# Editing a minibinder against a Flavobacteriaceae integrase

Target sequence, an integrase from Flavobacteriaceae (possibly a single domain of it): MKWSQALKDYTFYLKIERGLSQNSINSYVLDVEKLISFLEEKDINETAISITDETIREFIYNTSKHINERSQSRLISGLRSFFNYLVFEDYRPDNPLELIESPKIGRKLPDTLSEEEIDNLIKAIDLSKPEGERNRAC

Starting binder, a helical miniprotein of 63 residues: PPTRRERYRHYATRYIARQIRANGMRDAAEQARNYLDDELIRSHLTDAEVEIVFDATMARLAQ

Here is the predicted structure of the unmutated complex.
């Protein structure tokens, strides 16, 4: 599955199934696009289906040098949402960000994700990090 | 649990009906056809499903 097709299916889910605002959709899509740009810049030939937790950790480390902790946590939450969607659709068996957190979240997609549910996901990610660079490097 | 195809039809119908109600019901059938021609929505439906969603949308708006 090409990244463009994965993003198109994700956009349909966010806009048509979940009914999110265009600003929210743009934010979620931009998070995935940042990952895609990183893969292109590093000449990494991994797809949405094949990308490993090792590549995800490299991306997170790279961005930690440029953005603050709050922005990093939001980015991680956005990427986790995307890969949870791929698991929900049976496009892949696992979420590569799952190894970054310790909680056993078998994500069944609810009818909608509220702002509170999104905040809880960010909080769960923060608790799962034994230690790690979450602040801007700048 | 509903299949992916059933979800696409159901949520496309619900989405289009909501947009038409919010925009106003004038030329509702034409508006529905325009939404079904949107690349994002159209690429998630088969030719047969477009007609199913159109009919379901018009029925939903008549309620």
């Amino acid at each position: 599955m090409k990244w463009s097709q994965a993003l198109k299916d994700y956009t349909f889910y966010l806009k048509i199934e979940r009914g999110l605002s265009q600003n929210s959709i743009n934010s979620y899509v931009l998070d995935v696009e940042k990952l895609i740009s990183f893969l292109e810049e590093k000449d990494i030939n991994e797809t949405a289906i094949s990308i490993t937790d090792e590549t995800i950790r490299e991306f997170i480390y790279n961005t930690s040098k440029h953005i603050n902790e709050r922005s990093q946590s939001r980015l991680i939450s956005g990427l986790r949402s995307f890969f949870n969607y791929l698991v929900f659709e049976d496009y892949r068996p696992d979420n590569p960000l799952e190894l970054i957190e310790s909680p056993k979240i078998g994500r069944k997609l609810p009818d909608t994700l509220s702002e509170e549910e999104i905040d809880n996901l960010i909080k769960a990610i923060d608790l799962s990090k034994p230690e790690g660079e979450r602040n801007r490097a700048c | 649990p509903p299949t992916r195809r059933e979800r696409y039809r159901h949520y496309a119908t619900r989405y289009i009906a909501r947009q038409i109600r919010a925009n106003g019901m004038r030329d509702a059938a034409e508006q529905a056809r325009n939404y079904l021609d949107d690349e994002l929505i159209r690429s998630h439906l088969t030719d047969a499903e477009v007609e199913i969603v159109f009919d379901a949308t018009m029925a939903r708006l008549a309620q």

The site was mostly helical. One stretch of the target presented a hydrophobic patch, Phe12 and Ile16, bordered by Lys8, Asp9, Thr11, Lys15 and Glu17. Another supplied Phe88 and Glu89, with Tyr91 in the loop beyond.

The starting binder met this surface with two helices. Helix 1 contributed Arg4, Arg7, Tyr8, Tyr11, Arg14 and Tyr15, while helix 3 contributed Glu39, Leu40, Ile41 and His44. Each round edited the best design so far, called the template, and was judged against it. Every structure and binding outcome here was predicted by computer, and none was measured.

## Round 1: Arg4 to Met, His44 to Lys

With Arg4 changed to Met and His44 to Lys, the binder was predicted to bind far more weakly. Arg4 had formed a salt bridge with target Glu89, hydrogen-bonded to its backbone and rested against target Tyr91. His44 had lain against target Lys8 and Phe12 while hydrogen-bonding to Asp9.

Methionine lacks arginine's charge and lysine lacks histidine's ring, so either edit could have hurt. The variant could not be placed reliably on the target, and the template was kept.

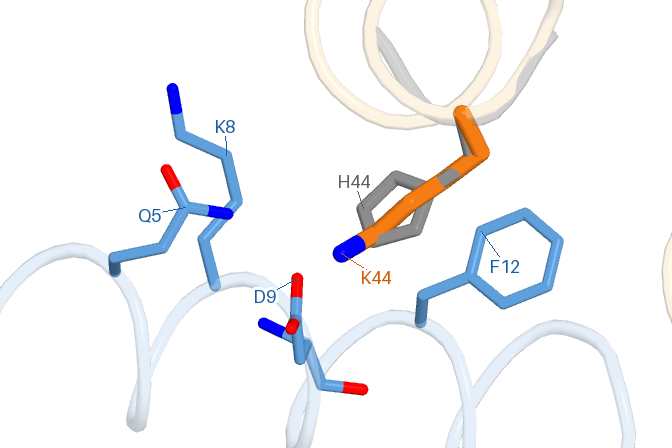
Binder His44 to Lys near target Lys8, Asp9 and Phe12, overlaid on the template's pose, with the old side chain gray, the new one orange and target residues blue. Only one of the repeated predictions is pictured each time, with dashes for its possible hydrogen bonds; the text follows the consensus of the predictions, so the two can differ.

## Round 2: Arg14 to Val, His44 to Glu

Arg14 to Val together with His44 to Glu gave much weaker predicted binding. Valine cannot reproduce the hydrogen bond from the Arg14 side chain to the backbone of target Glu17, and a glutamate at binder position 44 might repel target Asp9. Both ideas remained inferences, since no trustworthy complex emerged. Neither edit was retained.

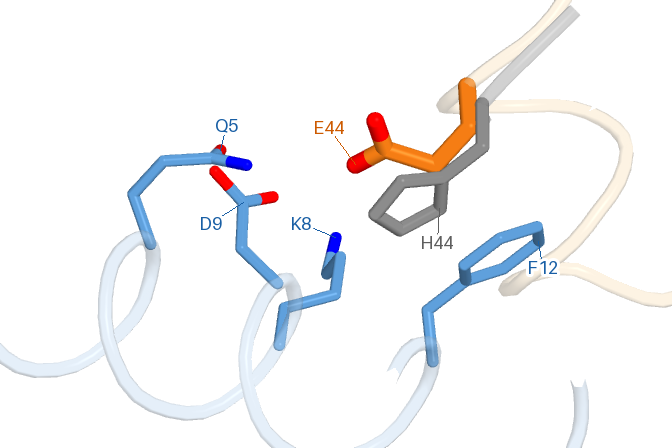
Binder His44 to Glu beside target Gln5, Lys8, Asp9 and Phe12.

## Round 3: Glu39 to Asp

The Glu39 to Asp variant was predicted to bind more weakly. Glu39, on helix 3, had formed a salt bridge with target Lys8, whereas aspartate made no consistent contact. The charge was unchanged, so a side chain shorter by one carbon probably lacked the reach in this setting. The starting design remained the template.

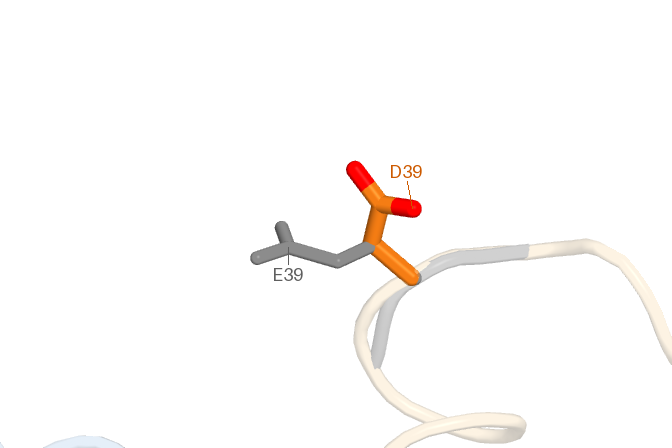
Binder Glu39 to Asp, with no target residue near enough to be drawn.

## Round 4: Ala12 to Ile, Leu40 to Asn

Pairing Ala12 to Ile with Leu40 to Asn weakened predicted binding sharply. Ala12, on helix 1, had only grazed target Ile16, while Leu40 had nestled against target Lys8, Thr11 and Phe12. Polar asparagine probably suited that greasy contact poorly, though the larger isoleucine may also have caused crowding. No dependable arrangement of the two chains was found, and the pair was dropped.

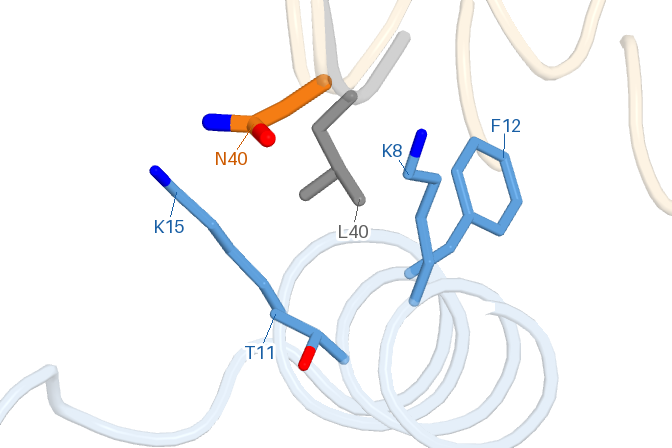
Binder Leu40 to Asn among target Lys8, Thr11, Phe12 and Lys15.

## Round 5: Tyr8 to Asn

After Tyr8 was changed to Asn, the binder was predicted to bind more tightly. Both side chains, projecting from helix 1, lay against target Phe12. The binder settled into a different position, however, and its Arg4 gained a hydrogen bond to target Tyr91.

Removing the bulky ring may have let the helix sit more comfortably. An edit can thus keep its own partner while altering contacts a helical turn away. The Asn8 variant became the template.

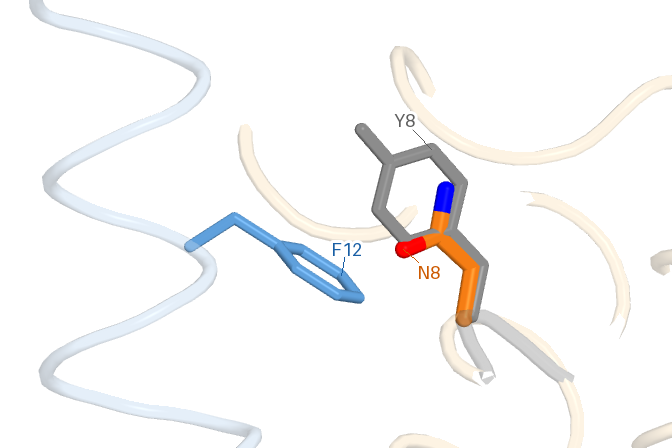
Binder Tyr8 to Asn beside target Phe12, with the earlier binder overlaid on the new pose.

## Round 6: Glu39 to Asp

Tried on the new template, Glu39 to Asp left predicted binding about the same. The binder moved, and this time aspartate preserved the salt bridge with target Lys8. The contrast with round 3 suggests that the length needed here depends on how the rest of the binder sits. With no clear gain, the template kept Glu39.

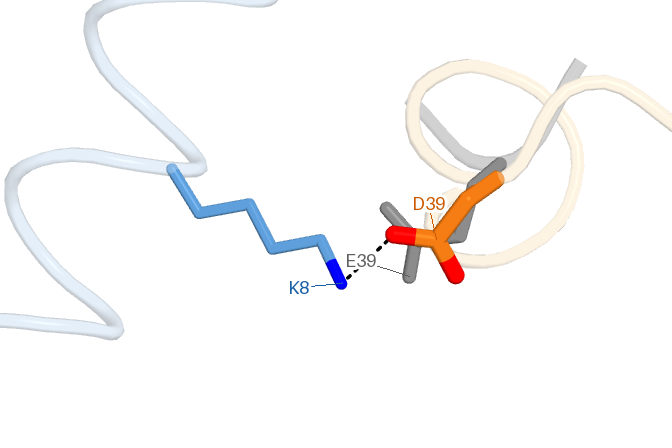
Binder Glu39 to Asp next to target Lys8.

## Round 7: Arg4 to His, Asn8 to Gly

A variant carrying Arg4 to His and Asn8 to Gly was predicted to bind much more weakly. Arg4 had touched and hydrogen-bonded to target Tyr91, and Asn8 had met target Phe12. Histidine has less reach than arginine, while glycine offers no side chain and tends to destabilize helices. The modelled complex was too uncertain to show which mattered, and both edits were discarded.

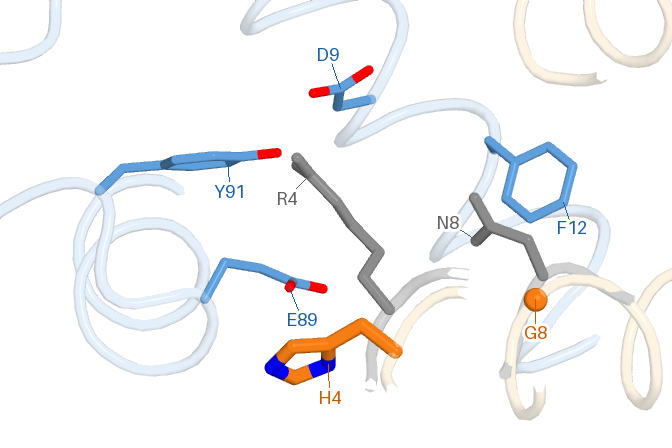
Binder Arg4 to His and Asn8 to Gly with target Asp9, Phe12, Glu89 and Tyr91.

## Round 8: Ala12 to Arg, His44 to Lys

When Ala12 to Arg was combined with His44 to Lys, predicted binding fell steeply. A long, charged side chain replaced an alanine at the fringe of target Ile16, and a flexible amine replaced the ring that had met target Lys8, Asp9 and Phe12. Lysine might have been expected to pair with that aspartate, but no credible binding mode appeared. As in round 1, its effect could not be separated from the other edit's. The template stood.

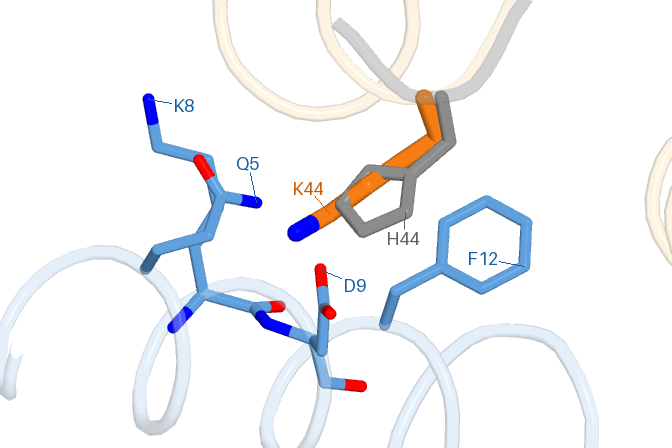
Binder His44 to Lys shown against target Gln5, Lys8, Asp9 and Phe12.

## Round 9: Arg7 to Tyr, Tyr11 to Arg

Arg7 to Tyr and Tyr11 to Arg, a swap along helix 1, produced a binder predicted to bind far more weakly. Arg7 had formed salt bridges with target Glu17 and Glu89 and leaned on Phe88. Tyr11 had covered target Ile16 and Glu17.

Composition and net charge were unchanged, yet the variant found no convincing place on the target and was set aside. The placement of charge and ring seems to have mattered more than their mere presence.

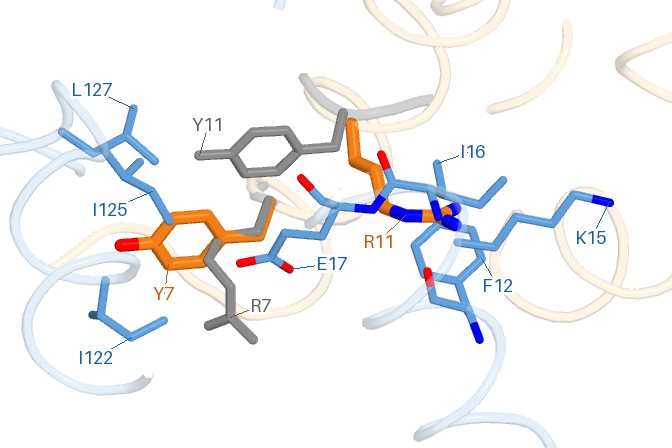
Binder Arg7 to Tyr and Tyr11 to Arg, with target residues including Phe12, Lys15, Ile16 and Glu17.

## Round 10: Tyr11 to His, His44 to Phe

Changing Tyr11 to His and His44 to Phe caused a large loss of predicted affinity. Both positions stayed aromatic, but the ring facing target Ile16 and Glu17 became smaller, and the one facing target Asp9 could no longer hydrogen-bond. The new contacts could not be read with confidence, and this pair alone did not show which edit was responsible. The template was unchanged.

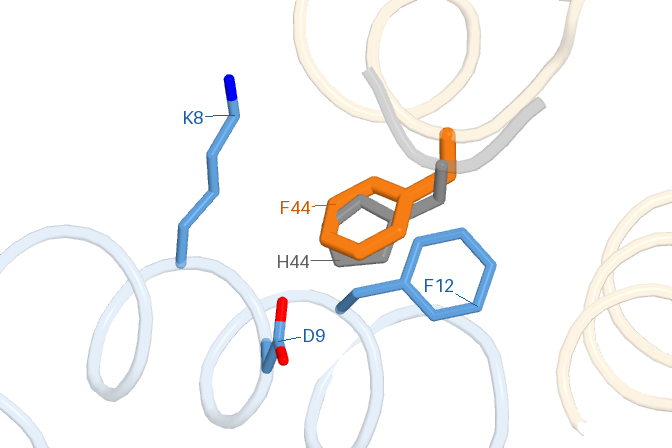
Binder His44 to Phe near target Lys8, Asp9 and Phe12.

## Round 11: Pro1 to Leu, Tyr15 to Arg

With Pro1 to Leu and Tyr15 to Arg, the binder was expected to bind much more weakly. Pro1, in the terminal loop, had no lasting contact, whereas Tyr15 on helix 1 had rested on target Ile16. Putting a charge against that hydrophobic residue was a plausible cause, although the edit was not isolated and the binder's placement was unresolved. Neither change was carried forward.

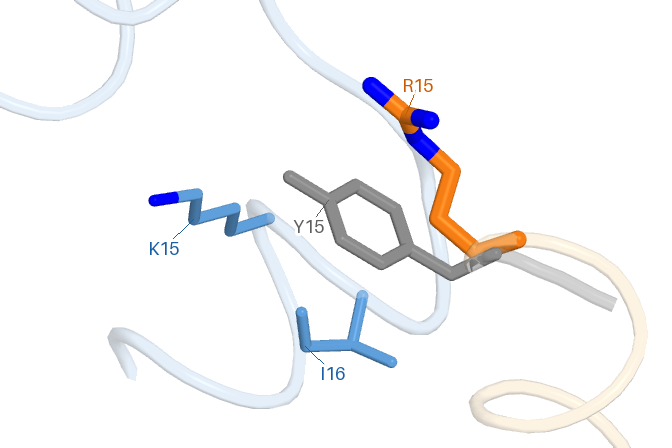
Binder Tyr15 to Arg beside target Lys15 and Ile16.

## Round 12: Tyr11 to Glu

Tyr11 to Glu made predicted binding far weaker. Tyrosine had lain across target Ile16 and Glu17. In the repositioned complex, glutamate lost the Ile16 contact but stayed against Glu17, bringing two negative charges together. Repulsion and lost hydrophobic contact probably both contributed, and the template kept Tyr11.

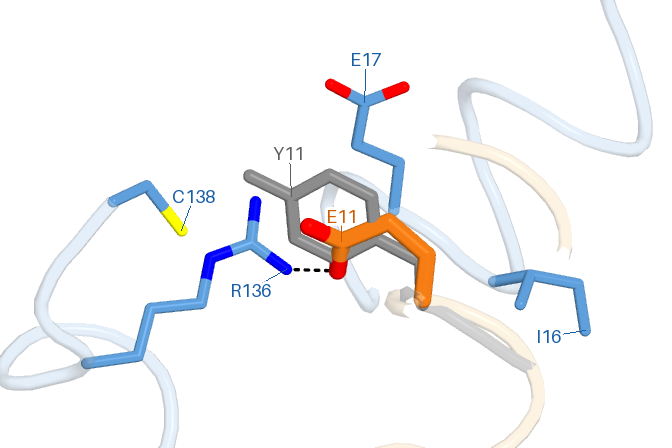
Binder Tyr11 to Glu with target Ile16, Glu17, Arg136 and Cys138.

## Round 13: His44 to Phe

Made alone, His44 to Phe yielded a binder predicted to bind far more weakly. Histidine had combined contact with target Lys8 and Phe12 with a hydrogen bond to Asp9, while phenylalanine gave no well-defined complex. The position therefore seems to need polarity as well as a compact ring.

This edit was enough to account for the loss in round 10, which left the effect of Tyr11 to His unknown. His44 stayed.

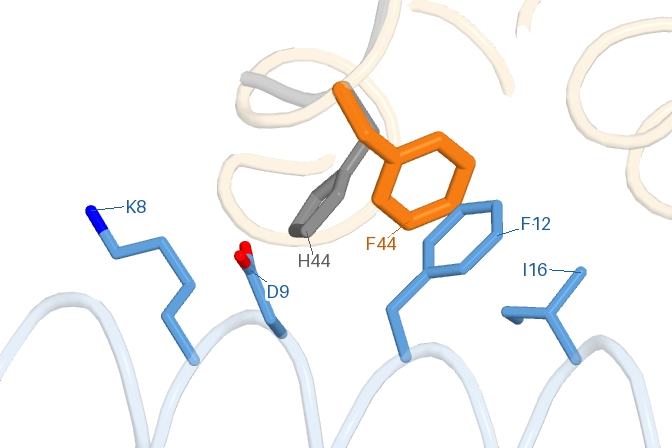
Binder His44 to Phe among target Lys8, Asp9, Phe12 and Ile16.

## Round 14: Ile41 to Phe

On changing Ile41 to Phe, modelled binding became much weaker. Ile41, on helix 3, had sat against target Ile16, and the variant had no reliable bound position. Since phenylalanine is also hydrophobic, the likelier difficulty was its larger, flatter shape. The edit was rejected.

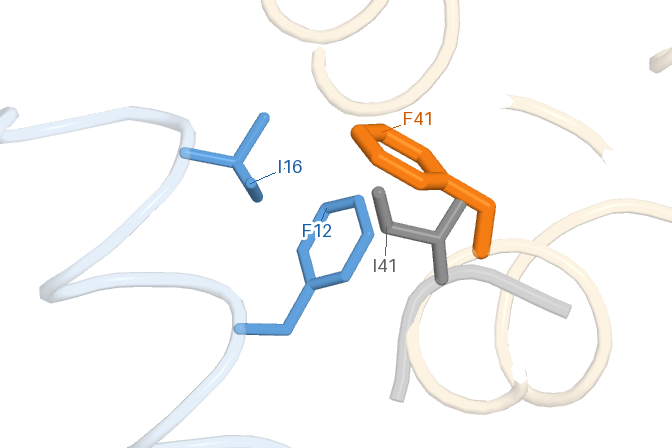
Binder Ile41 to Phe next to target Phe12 and Ile16.

## Round 15: Thr13 to Ile

The Thr13 to Ile variant was predicted to bind far more weakly. Neither side chain at this helix 1 position engaged the target consistently. The binder shifted and its Arg7 lost the salt bridge with target Glu17, which points to an indirect effect, but the contacts did not explain so large a drop. Thr13 was retained.

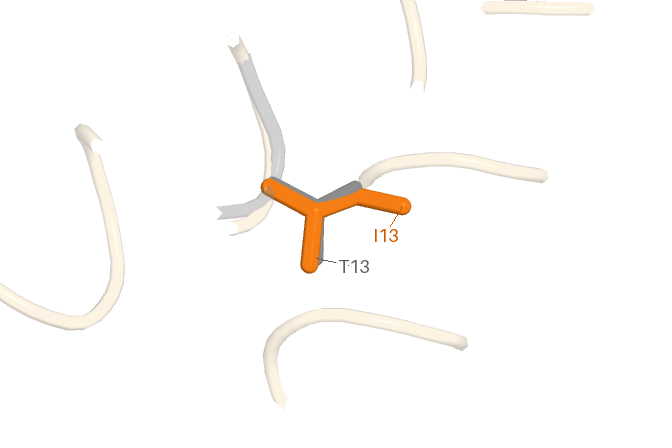
Binder Thr13 to Ile, with no target residue within drawing distance.

## Round 16: Ile52 to Gln

Ile52 to Gln, on helix 4, greatly reduced predicted affinity. Ile52 had made no persistent contact with the target, so the interface offered no explanation for the variant's uncertain placement. A polar substitution may have disturbed the binder's own packing. The template was kept.

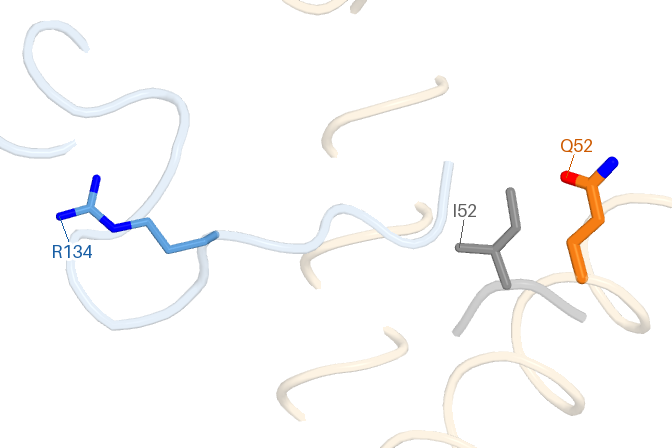
Binder Ile52 to Gln with target Arg134.

## Round 17: His10 to Asp

With His10 changed to Asp, the binder was predicted to bind much more weakly. His10, on helix 1, had no regular target partner, and the variant gave no interpretable complex, so the cause was unclear. Aspartate is a poor helix former and adds negative charge to a helix facing target glutamates, either of which might have contributed. His10 remained.

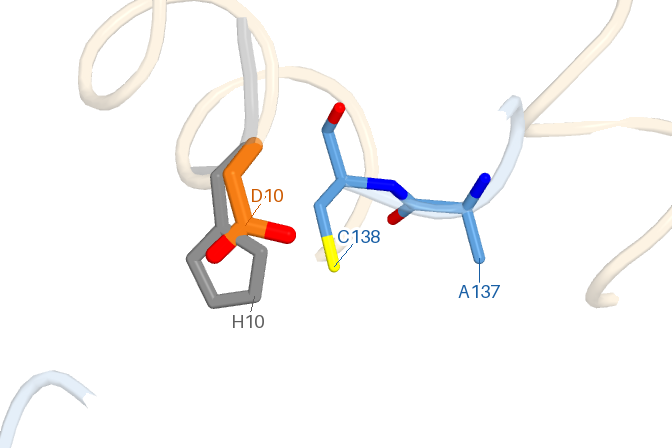
Binder His10 to Asp with target Ala137 and Cys138.

## Round 18: Tyr11 to His, Arg14 to Leu

Together, Tyr11 to His and Arg14 to Leu gave a binder predicted to bind more tightly. The pose moved, with histidine resting on target Ile16 and Glu17 as tyrosine had. Binder Arg14 no longer held its original hydrogen bond in this template, and leucine likewise found no stable partner.

Histidine may suit a spot that is part hydrophobic and part acidic, and leucine favors helices, but the contacts did not explain the gain and neither edit could be credited alone. Both entered the template.

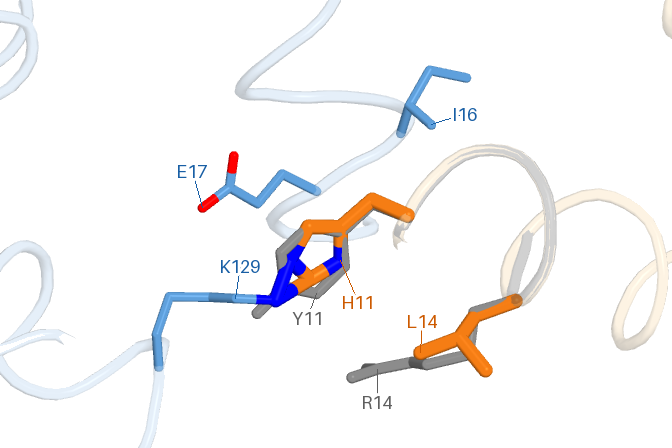
Binder Tyr11 to His and Arg14 to Leu with target Ile16, Glu17 and Lys129.

## The resulting design

The best design came from round 18 and carried Tyr8 to Asn, Tyr11 to His and Arg14 to Leu. It was predicted to bind more tightly than the starting binder, with a confidently modelled interface.

Final sequence: PPTRRERNRHHATLYIARQIRANGMRDAAEQARNYLDDELIRSHLTDAEVEIVFDATMARLAQ

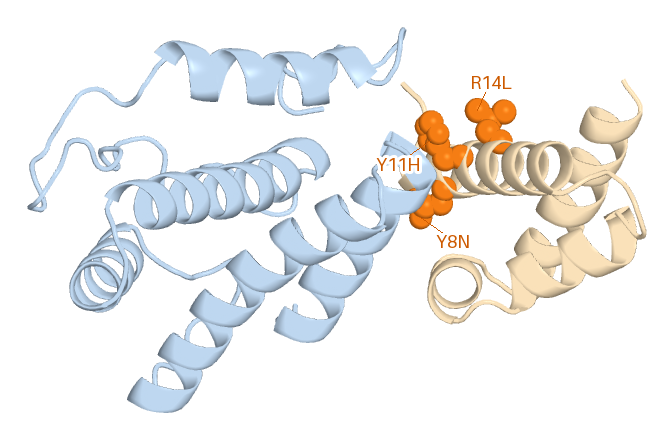
The whole final complex, with the target pale blue, the binder pale orange and the side chains that differ from the start as orange spheres.

## What this target wants from a binder

The predictions favor covering target Phe12 and Ile16 with side chains of fitting size. In the final binder, Asn8, Leu40 and His44 met the phenylalanine, while His11, Tyr15 and Ile41 met the isoleucine. More bulk was not necessarily useful: asparagine was preferred to tyrosine at binder position 8, and isoleucine to phenylalanine at 41. Leu40 and Tyr15 appear worth keeping hydrophobic, though each was edited only as part of a pair.

Where the patch meets acidic residues, the predictions favor polar rings: histidine at binder position 44 beside target Asp9, and histidine or tyrosine at 11 beside target Glu17. Every variant lacking His44 was predicted to bind far more weakly. Around the rim, the favored design used binder Arg7 to pair with target Glu89, binder Arg4 to hydrogen-bond to target Tyr91, and an acid at binder position 39 to pair with target Lys8. Glutamate held that last bridge more dependably than aspartate.

The predictions argue against an acid facing target Glu17, a purely nonpolar ring facing target Asp9, and a bulky aromatic at binder position 41. They also favor caution away from the direct contacts, since the single edits at binder His10, Thr13 and Ile52 each brought a large loss of predicted binding.